# Reading a nanobody interface with Lar, one trial at a time

The starting design is a 121-residue nanobody modelled against the bacterial restriction alleviation protein Lar.

Target sequence: MDITEEIELHDCPICAGAGLIEEEDHGYYVACLDCGSYTGTVGYKDEDGRKQAAERAAMLWNTGKVINSAPGE

Starting design: QVQLQESGGGLVQAGGSLRLSCAASGTILSINIDGWYRQAPGKEREFVAAISSRGRTEYADSVKGRFTISRDNAKNTVYLQMNSLKPEDTAVYYCAVLEIYHDLGRSYWYWGQGTQVTVSS

The two are predicted to dock like this:
């Protein structure tokens, strides 16, 4: 069971598409599966902070704090 | 240069199964978000399934429980296993890769050419 499984993601704040929470380099961010907009990465230092980082990344997404990427060519 | 090559499409009876493949070159699938999208005539392209760099998957509600996305990292290939197919699944299916460059503040989409899936009743 992934620690992010219970984390709620609202529709993309830009296009209303589905989001995907992604872990990279001891951090989490959320990306839109339709338009490619994404949050900044919230880092963690150890396993104790990992779930909190994922929850914070989801909060950025759910409150509209995304980088709006022009869809790729 | 990035190239995505789909295969595995075709004509199938309702209730049948197909497995789509997407082989990639010029990018590494395992460090990106990979996905399948589809477009039926007269409709907008829609999300079908995605797999993250860590293997987390997401599906459109219309395909949950019937379709499975997977990735073979050694072959740099992503798959879509489609079971219990319905006529409503008829569409051109596209492989896509989303690359996110946080340092540049940009995301980039790469698309395959598409493969036709036709489900007859």
């Amino acid at each position: 069971m992934d620690i992010t499984e219970e984390i709620e993601l609202h529709d993309c704040p830009i296009c209303a598409g589905a989001g995907l929470i992604e872990e990279e380099d001891h951090g989490y961010y959320v990306a839109c599966l339709d338009c490619g907009s994404y949050t900044g990465t919230v880092g963690y230092k150890d396993e104790d902070g990992r779930k909190q980082a994922a929850e914070r990344a989801a909060m950025l997404w759910n409150t509209g704090k995304v980088i709006n990427s022009a869809p790729g060519e | 240069q990035v190239q995505l090559q789909e295969s595995g499409g075709g004509l199938v009876q309702a209730g049948g199964s197909l497995r789509l493949s997407c082989a990639a070159s010029g990018t590494i699938l395992s460090i990106n978000i990979d996905g399948w999208y589809r477009q039926a005539p007269g409709k907008e392209r829609e999300f079908v399934a995605a797999i993250s760099s860590r293997g987390r998957t997401e599906y459109a509600d219309s395909v949950k429980g019937r379709f499975t996305i997977s990735r073979d990292n050694a072959k740099n290939t992503v798959y879509l296993q489609m079971n219990s197919l319905k006529p409503e699944d008829t569409a051109v299916y596209y492989c896509a890769v989303l690359e996110i460059y946080h340092d540049l503040g940009r995301s980039y989409w790469y698309w395959g050419q598409g493969t036709q899936v036709t489900v007859s009743s």

Numbering is sequential along each chain, with no antibody scheme applied, and residues belong to the binder unless labelled as the target's. CDR2 lies along the target strand carrying L20 to E23 and reaches target D2 and T4. CDR3 covers target Y29, G36 and Y38, while framework residues Y37 and F47 meet target L33.

All structures and binding effects here are model predictions, not experimental findings. Each trial modifies the best design so far, called the reference, and is compared with it.

## Trial 1: E58R

Q: E58, in CDR2, rests against target L33. Is the E58R variant likely to gain or lose affinity for the target?

A: It is predicted to gain affinity. R58 keeps the contact with target L33, reaches target A18 and hydrogen-bonds to the backbone of target G19. Arginine is longer and can donate hydrogen bonds, which probably explains the gain, and its charge may also suit this acidic target. E58R enters the reference.

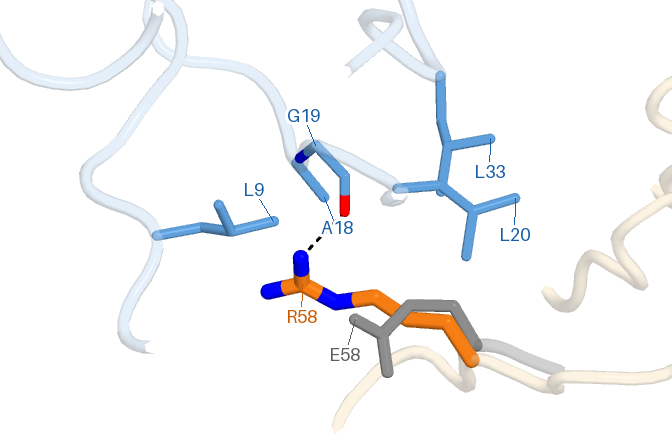
E58R near target A18, G19, L20 and L33, with the old side chain in gray, the new one in orange and target residues in blue. In every panel, a dashed line is a polar contact in that particular model; the description keeps to bonds found in a majority of the models.

## Trial 2: S52R and H102N

Q: S52, in CDR2, touches target L20. H102, in CDR3, lies against target Y29 and Y38 and hydrogen-bonds to target T41. How do S52R and H102N together affect the thermodynamic favourability of binding?

A: Predicted favourability drops sharply, and the model cannot place the binder reliably. Arginine may crowd the site that serine occupies, or asparagine may cover the tyrosines poorly, but the pair cannot be disentangled. Neither is kept.

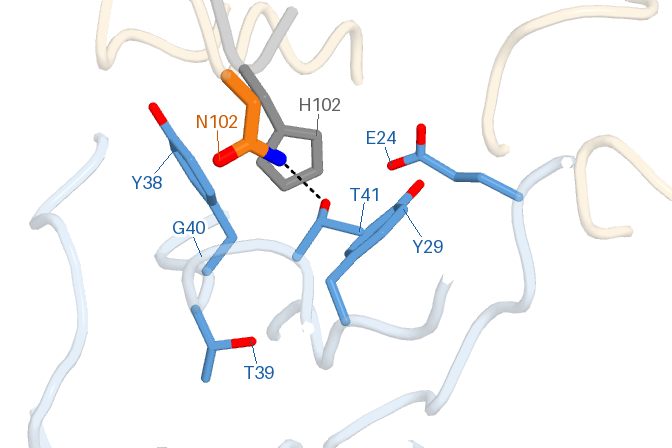
H102N near target E24, Y29, Y38 and T41.

## Trial 3: S107D

Q: S107, in CDR3, touches target Y38 and hydrogen-bonds to target S69 and the backbone of target G36. Does S107D cost us anything in binding?

A: Yes, the predicted loss is large, and no dependable complex emerges. Aspartate cannot ordinarily donate a hydrogen bond as serine's hydroxyl does, and it probably brings a charge into a close-fitting site. S107 stays.

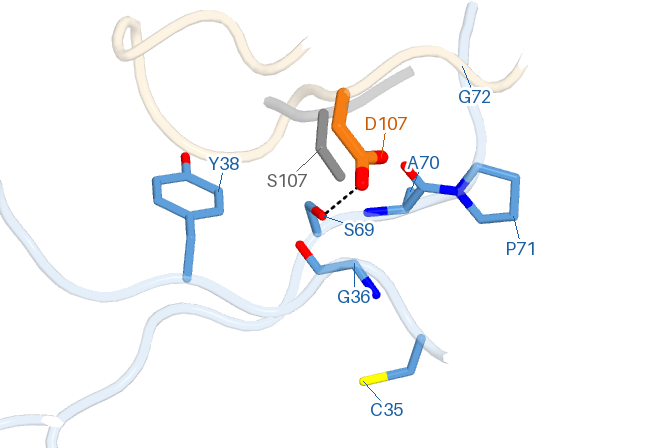
S107D near target G36, Y38 and S69.

## Trial 4: W109S

Q: W109, in CDR3, covers target L33, C35 and G36. Is the W109S variant likely to gain or lose affinity?

A: It is expected to lose affinity. Serine only grazes the target loop from L33 to G36. F47 and A50 lose target L33 while I33 and A96 pick it up, and Y37 moves its hydrogen bond to the backbone of target D34. Removing the ring probably leaves a gap that this rearrangement cannot fill. The reference is unchanged.

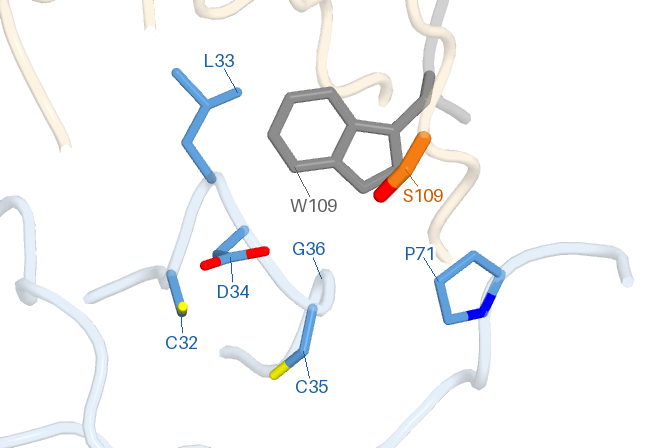
W109S beside target L33, D34, C35 and G36.

## Trial 5: I100L

Q: I100, in CDR3, sits against target Y29 and Y38. How does I100L affect the favourability of binding?

A: In the model, it goes down. Leucine touches the same tyrosines, but S52 trades target L20 for target E22, S53 loses its hydrogen bonds to target E22, and I31 meets target E24 and Y29. Moving the side chain's branch point outward may shift the binder enough to disturb CDR2. I100 stays.

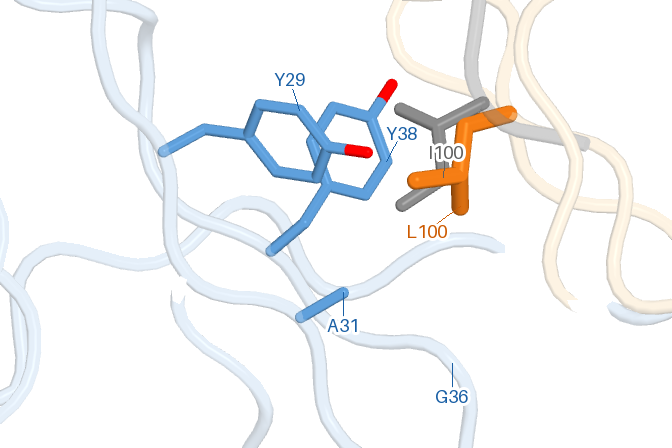
I100L near target Y29, A31 and Y38.

## Trial 6: L98V

Q: L98, in CDR3, lies against target G36. Does L98V cost us anything in binding?

A: Yes, the model predicts a heavy loss and leaves the binder's placement uncertain. Glycine has no side chain, so a partner must reach its backbone, and the shorter valine may fail to do so. Without a reliable structure, that remains conjecture. L98 stays.

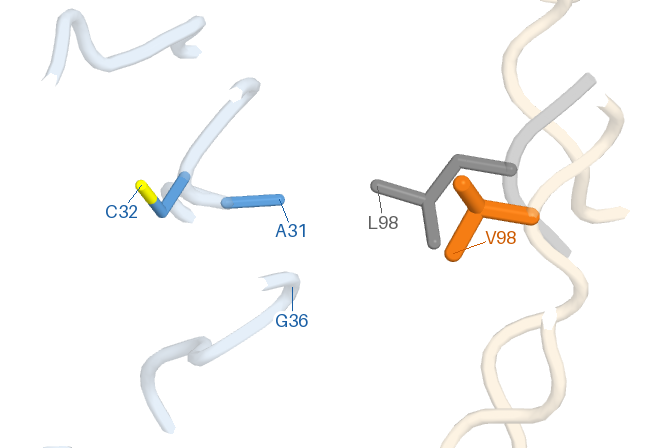
L98V near target A31, C32 and G36.

## Trial 7: S107A

Q: S107 hydrogen-bonds to target G36 and S69 and touches target Y38. Is the S107A variant likely to gain or lose affinity?

A: A loss is predicted, though a milder one than with aspartate. Alanine still touches target Y38 but makes none of those hydrogen bonds. CDR2 also adjusts, with R54 losing its salt bridge to target E23. Taken together, the two variants suggest that this site wants a small, neutral side chain with a hydroxyl. Serine is retained.

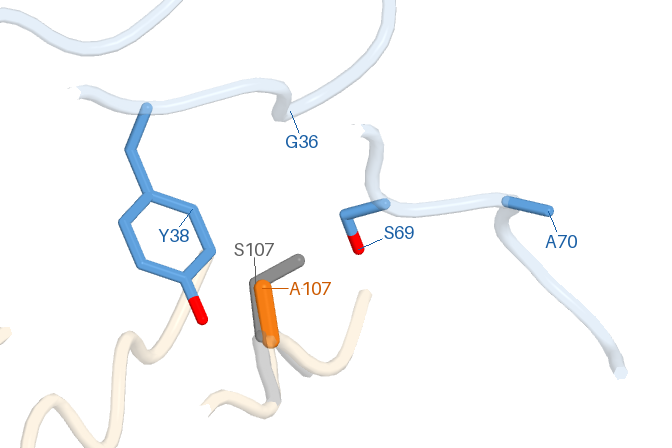
S107A near target G36, Y38, S69 and A70.

## Trial 8: W109F

Q: W109 spreads over target L33, C35 and G36. How does W109F affect the favourability of binding?

A: Computed favourability goes up. Phenylalanine lies against target D34, C35 and G36, although H102 loses its hydrogen bond to target T41. Given the result with serine, the loop seems to want an aromatic cover, and the smaller ring may fit it more comfortably. W109F joins E58R in the reference.

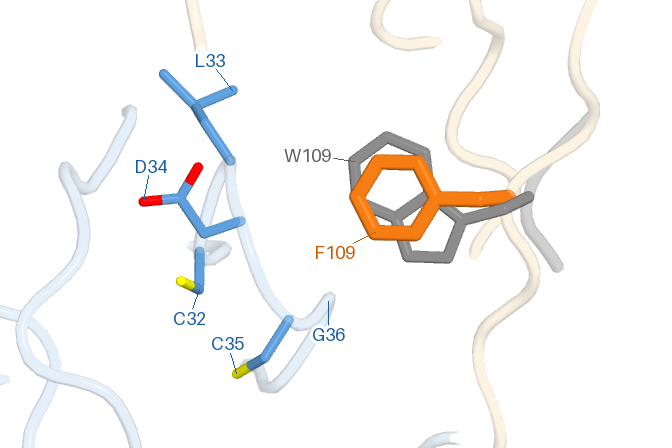
W109F beside target L33, D34, C35 and G36.

## Trial 9: I100L

Q: With F109 in place, I100 still touches target Y29 and Y38. Does I100L cost us anything in this setting?

A: Yes, predicted binding weakens again. Leucine keeps both tyrosines, but S52 loses target L20 and S53 loses its hydrogen bonds to target E22. A new bond from S52 to target E22 apparently does not compensate. The recurrence supports the idea that shape at position 100 influences how CDR2 sits. The substitution is dropped.

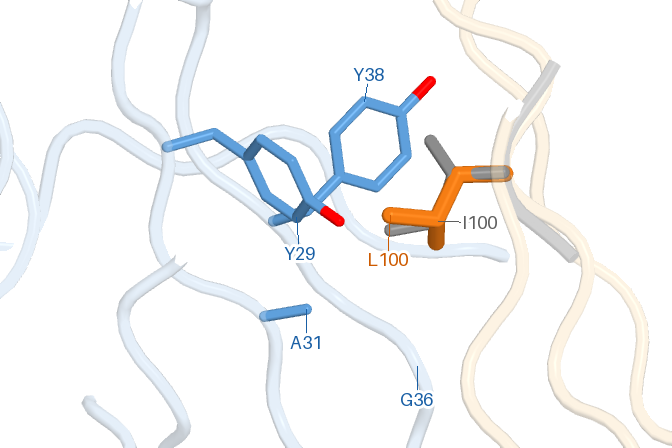
I100L with target Y29, A31, G36 and Y38.

## Trial 10: S52N

Q: S52 touches target L20 beside the strand that CDR2 follows. Is the S52N variant likely to gain or lose affinity?

A: The prediction is a gain. N52 contacts target L20 and E22 and hydrogen-bonds to the backbone of target I21, while H102 gains a hydrogen bond to target E24. The amide seems just long enough to reach the strand's backbone without crowding it. S52N is carried forward.

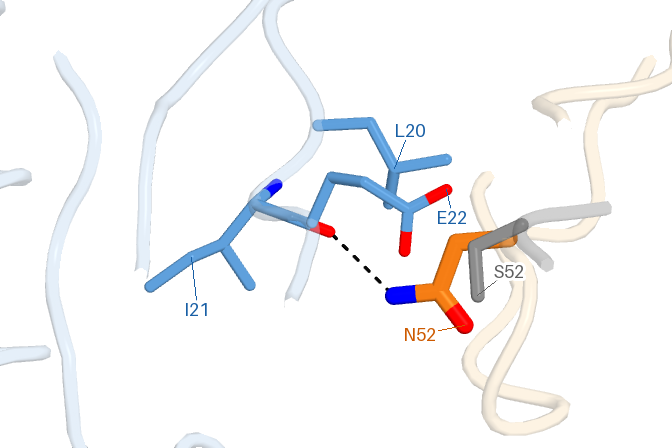
S52N beside target L20, I21 and E22.

## Trial 11: N52H and H102N

Q: N52 touches target L20 and E22 and bonds to the backbone of target I21. H102 bonds to target E24 and rests on target Y29 and Y38. How do N52H and H102N together affect the favourability of binding?

A: It falls steeply in the prediction, with no trustworthy arrangement of the complex. As in trial 2, H102N accompanies a bulkier residue at position 52, so either substitution, or both, could be responsible. The reference keeps N52 and H102.

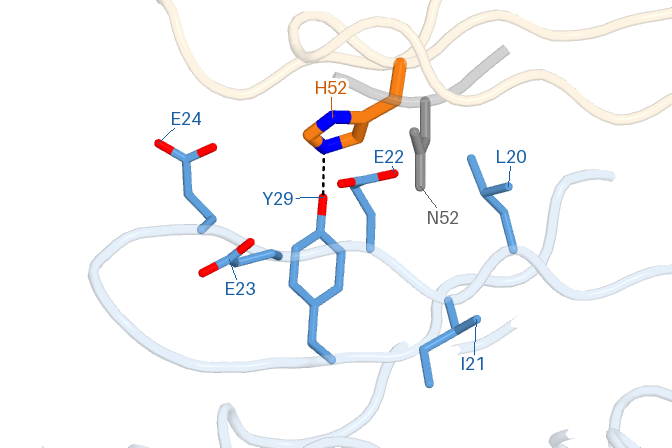
N52H near target L20, I21, E22 and E23.

## Trial 12: R56D

Q: R56, in CDR2, touches target T4 and L20 and hydrogen-bonds to the side chain and backbone of target T4. Does R56D cost us anything in binding?

A: Yes, modelled binding is weaker. Aspartate gives up those contacts and sits close to target D2, while I33 loses target L20. Repulsion between the neighbouring negative charges is a likely contributor. R56D is set aside.

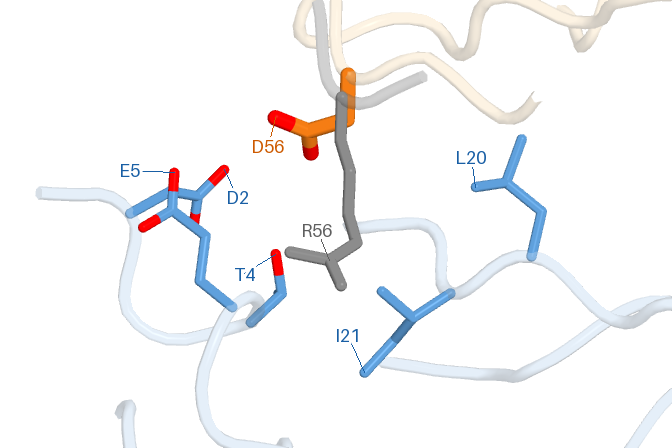
R56D near target D2, T4, E5 and L20.

## Trial 13: I100V

Q: I100 rests on target Y29 and Y38. Is the I100V variant likely to gain or lose affinity?

A: Likely neither, as predicted affinity holds about level. Valine reaches both tyrosines, though N52 loses contact with target E22. Valine and isoleucine both branch at the beta carbon, unlike leucine, so branching appears to matter more here than size. With no clear gain, I100 stays.

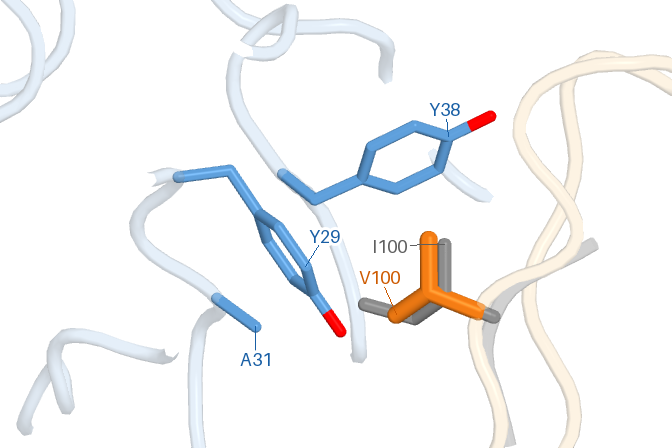
I100V near target Y29, A31 and Y38.

## Trial 14: R56N

Q: R56 hydrogen-bonds to target T4 and leans on target T4 and L20. How does R56N affect the favourability of binding?

A: The model finds it essentially unaffected. Asparagine replaces arginine's contacts with a hydrogen bond to target D2. I33 loses target L20, just as it does with the similarly sized aspartate, which points to negative charge as the problem in trial 12. A positive charge seems dispensable. The reference stands.

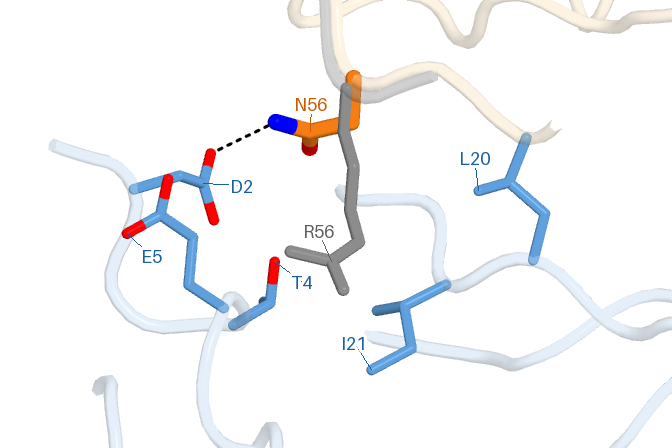
R56N near target D2, T4, E5 and L20.

## Trial 15: R56K and G105L

Q: R56 contacts target T4 and L20, and G105, in CDR3, makes a backbone hydrogen bond to target Y38. Do R56K and G105L together cost us anything in binding?

A: No, they are predicted to gain binding. K56 forms a salt bridge with target D2, hydrogen-bonds to target T4 and lies along target L20 and I21. L105 only brushes target Y38 and I67, without glycine's hydrogen bond. Lysine's contacts offer a plausible explanation, but neither substitution is tested alone, so the credit belongs to the pair. Both enter the reference.

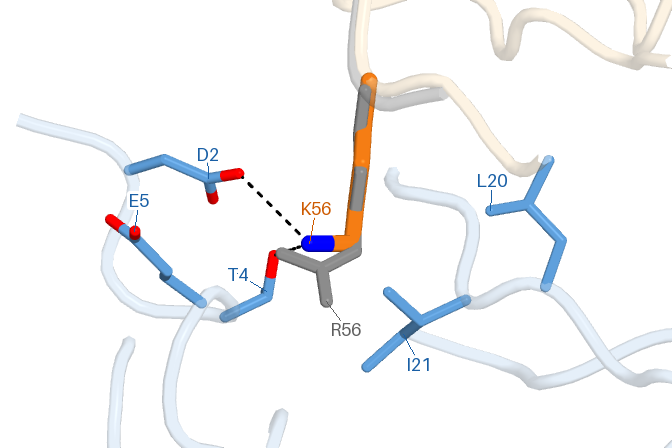
R56K near target D2, T4, L20 and I21.

## Trial 16: H102R

Q: H102 now touches target Y29 and hydrogen-bonds to target E24. Is the H102R variant likely to gain or lose affinity?

A: Neither, by prediction, since affinity stays about the same. Arginine keeps target Y29 and exchanges the bond to target E24 for bonds to target T41 and the backbone of target T39. The exchange appears roughly even, so histidine is not the only workable choice. H102 remains.

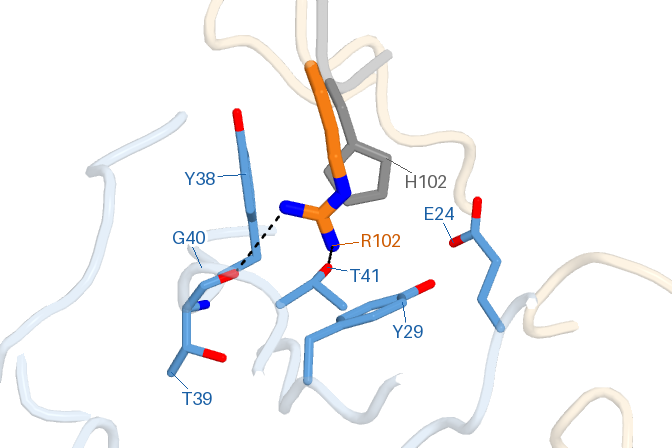
H102R near target E24, Y29, T39 and T41.

## Trial 17: A50K

Q: A50, in CDR2, is among the residues surrounding target L33. How does A50K affect the favourability of binding?

A: Predicted favourability plunges, and the model settles on no convincing binding mode. A long, charged side chain probably cannot fit where a methyl group meets the target's leucine, however acidic the target is overall. A50 stays.

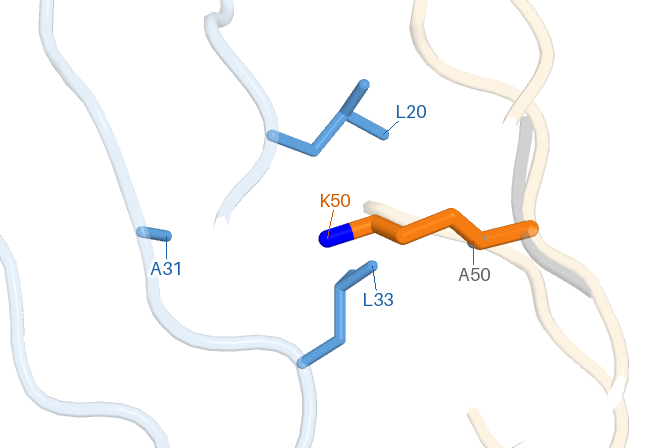
A50K laid onto the earlier design's pose, near target L20, A31 and L33.

## Trial 18: I100V

Q: With K56 and L105 present, I100 still contacts target Y29 and Y38. Does I100V cost us anything here?

A: No appreciable cost is predicted, and binding holds. Valine keeps both tyrosines, and H102 regains contact with target Y38. As in trial 13, the smaller beta-branched residue seems an adequate substitute without being an improvement. The reference is unchanged.

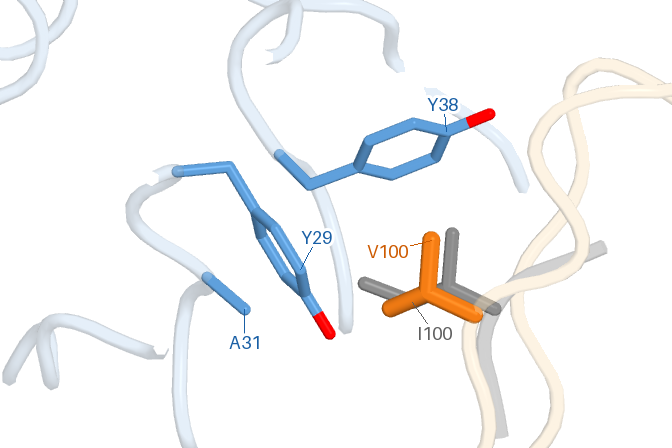
I100V beside target Y29, A31 and Y38.

## The resulting design

The best design is the one from trial 15, carrying S52N, R56K, E58R, G105L and W109F. It is predicted to bind far better than the start, and its interface is modelled with confidence.

Final design: QVQLQESGGGLVQAGGSLRLSCAASGTILSINIDGWYRQAPGKEREFVAAINSRGKTRYADSVKGRFTISRDNAKNTVYLQMNSLKPEDTAVYYCAVLEIYHDLLRSYFYWGQGTQVTVSS

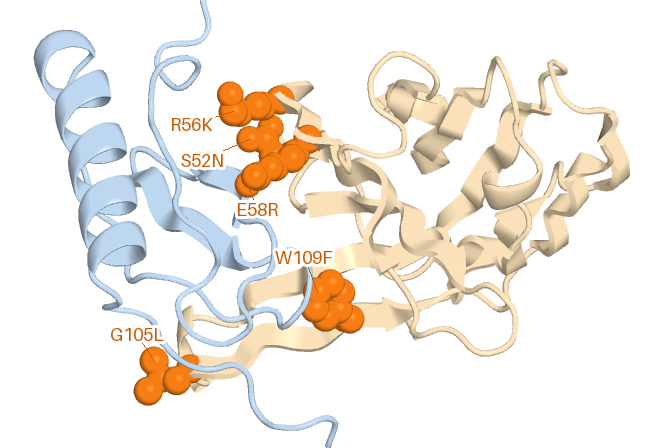
The whole final complex, with the target in pale blue, the binder in pale orange and side chains that differ from the start as orange spheres.

## What this target wants from a binder

Along the target stretch from A18 to E23, the predictions favour side chains that donate hydrogen bonds to the backbone: asparagine at 52 and arginine at 58. S53 and R54 engage target E22 and E23. Position 56, near target D2, accepts a positive or neutral polar residue, with lysine favoured in combination with L105.

Around target L33 to G36, they favour close, largely nonpolar contact from Y37, F47, a small A50, a full-length L98 and an aromatic at 109, preferably phenylalanine. Against target Y29 and Y38, position 100 does best with isoleucine or valine, while 102 accepts histidine or arginine. Position 107 prefers serine, whose hydroxyl can link target G36 and S69.

The predictions argue against aspartate at 56 or 107, lysine at 50, leucine at 100, and trimming to valine at 98, alanine at 107 or serine at 109. Arginine or histidine at 52 together with asparagine at 102 is also best avoided, although their separate effects remain unknown.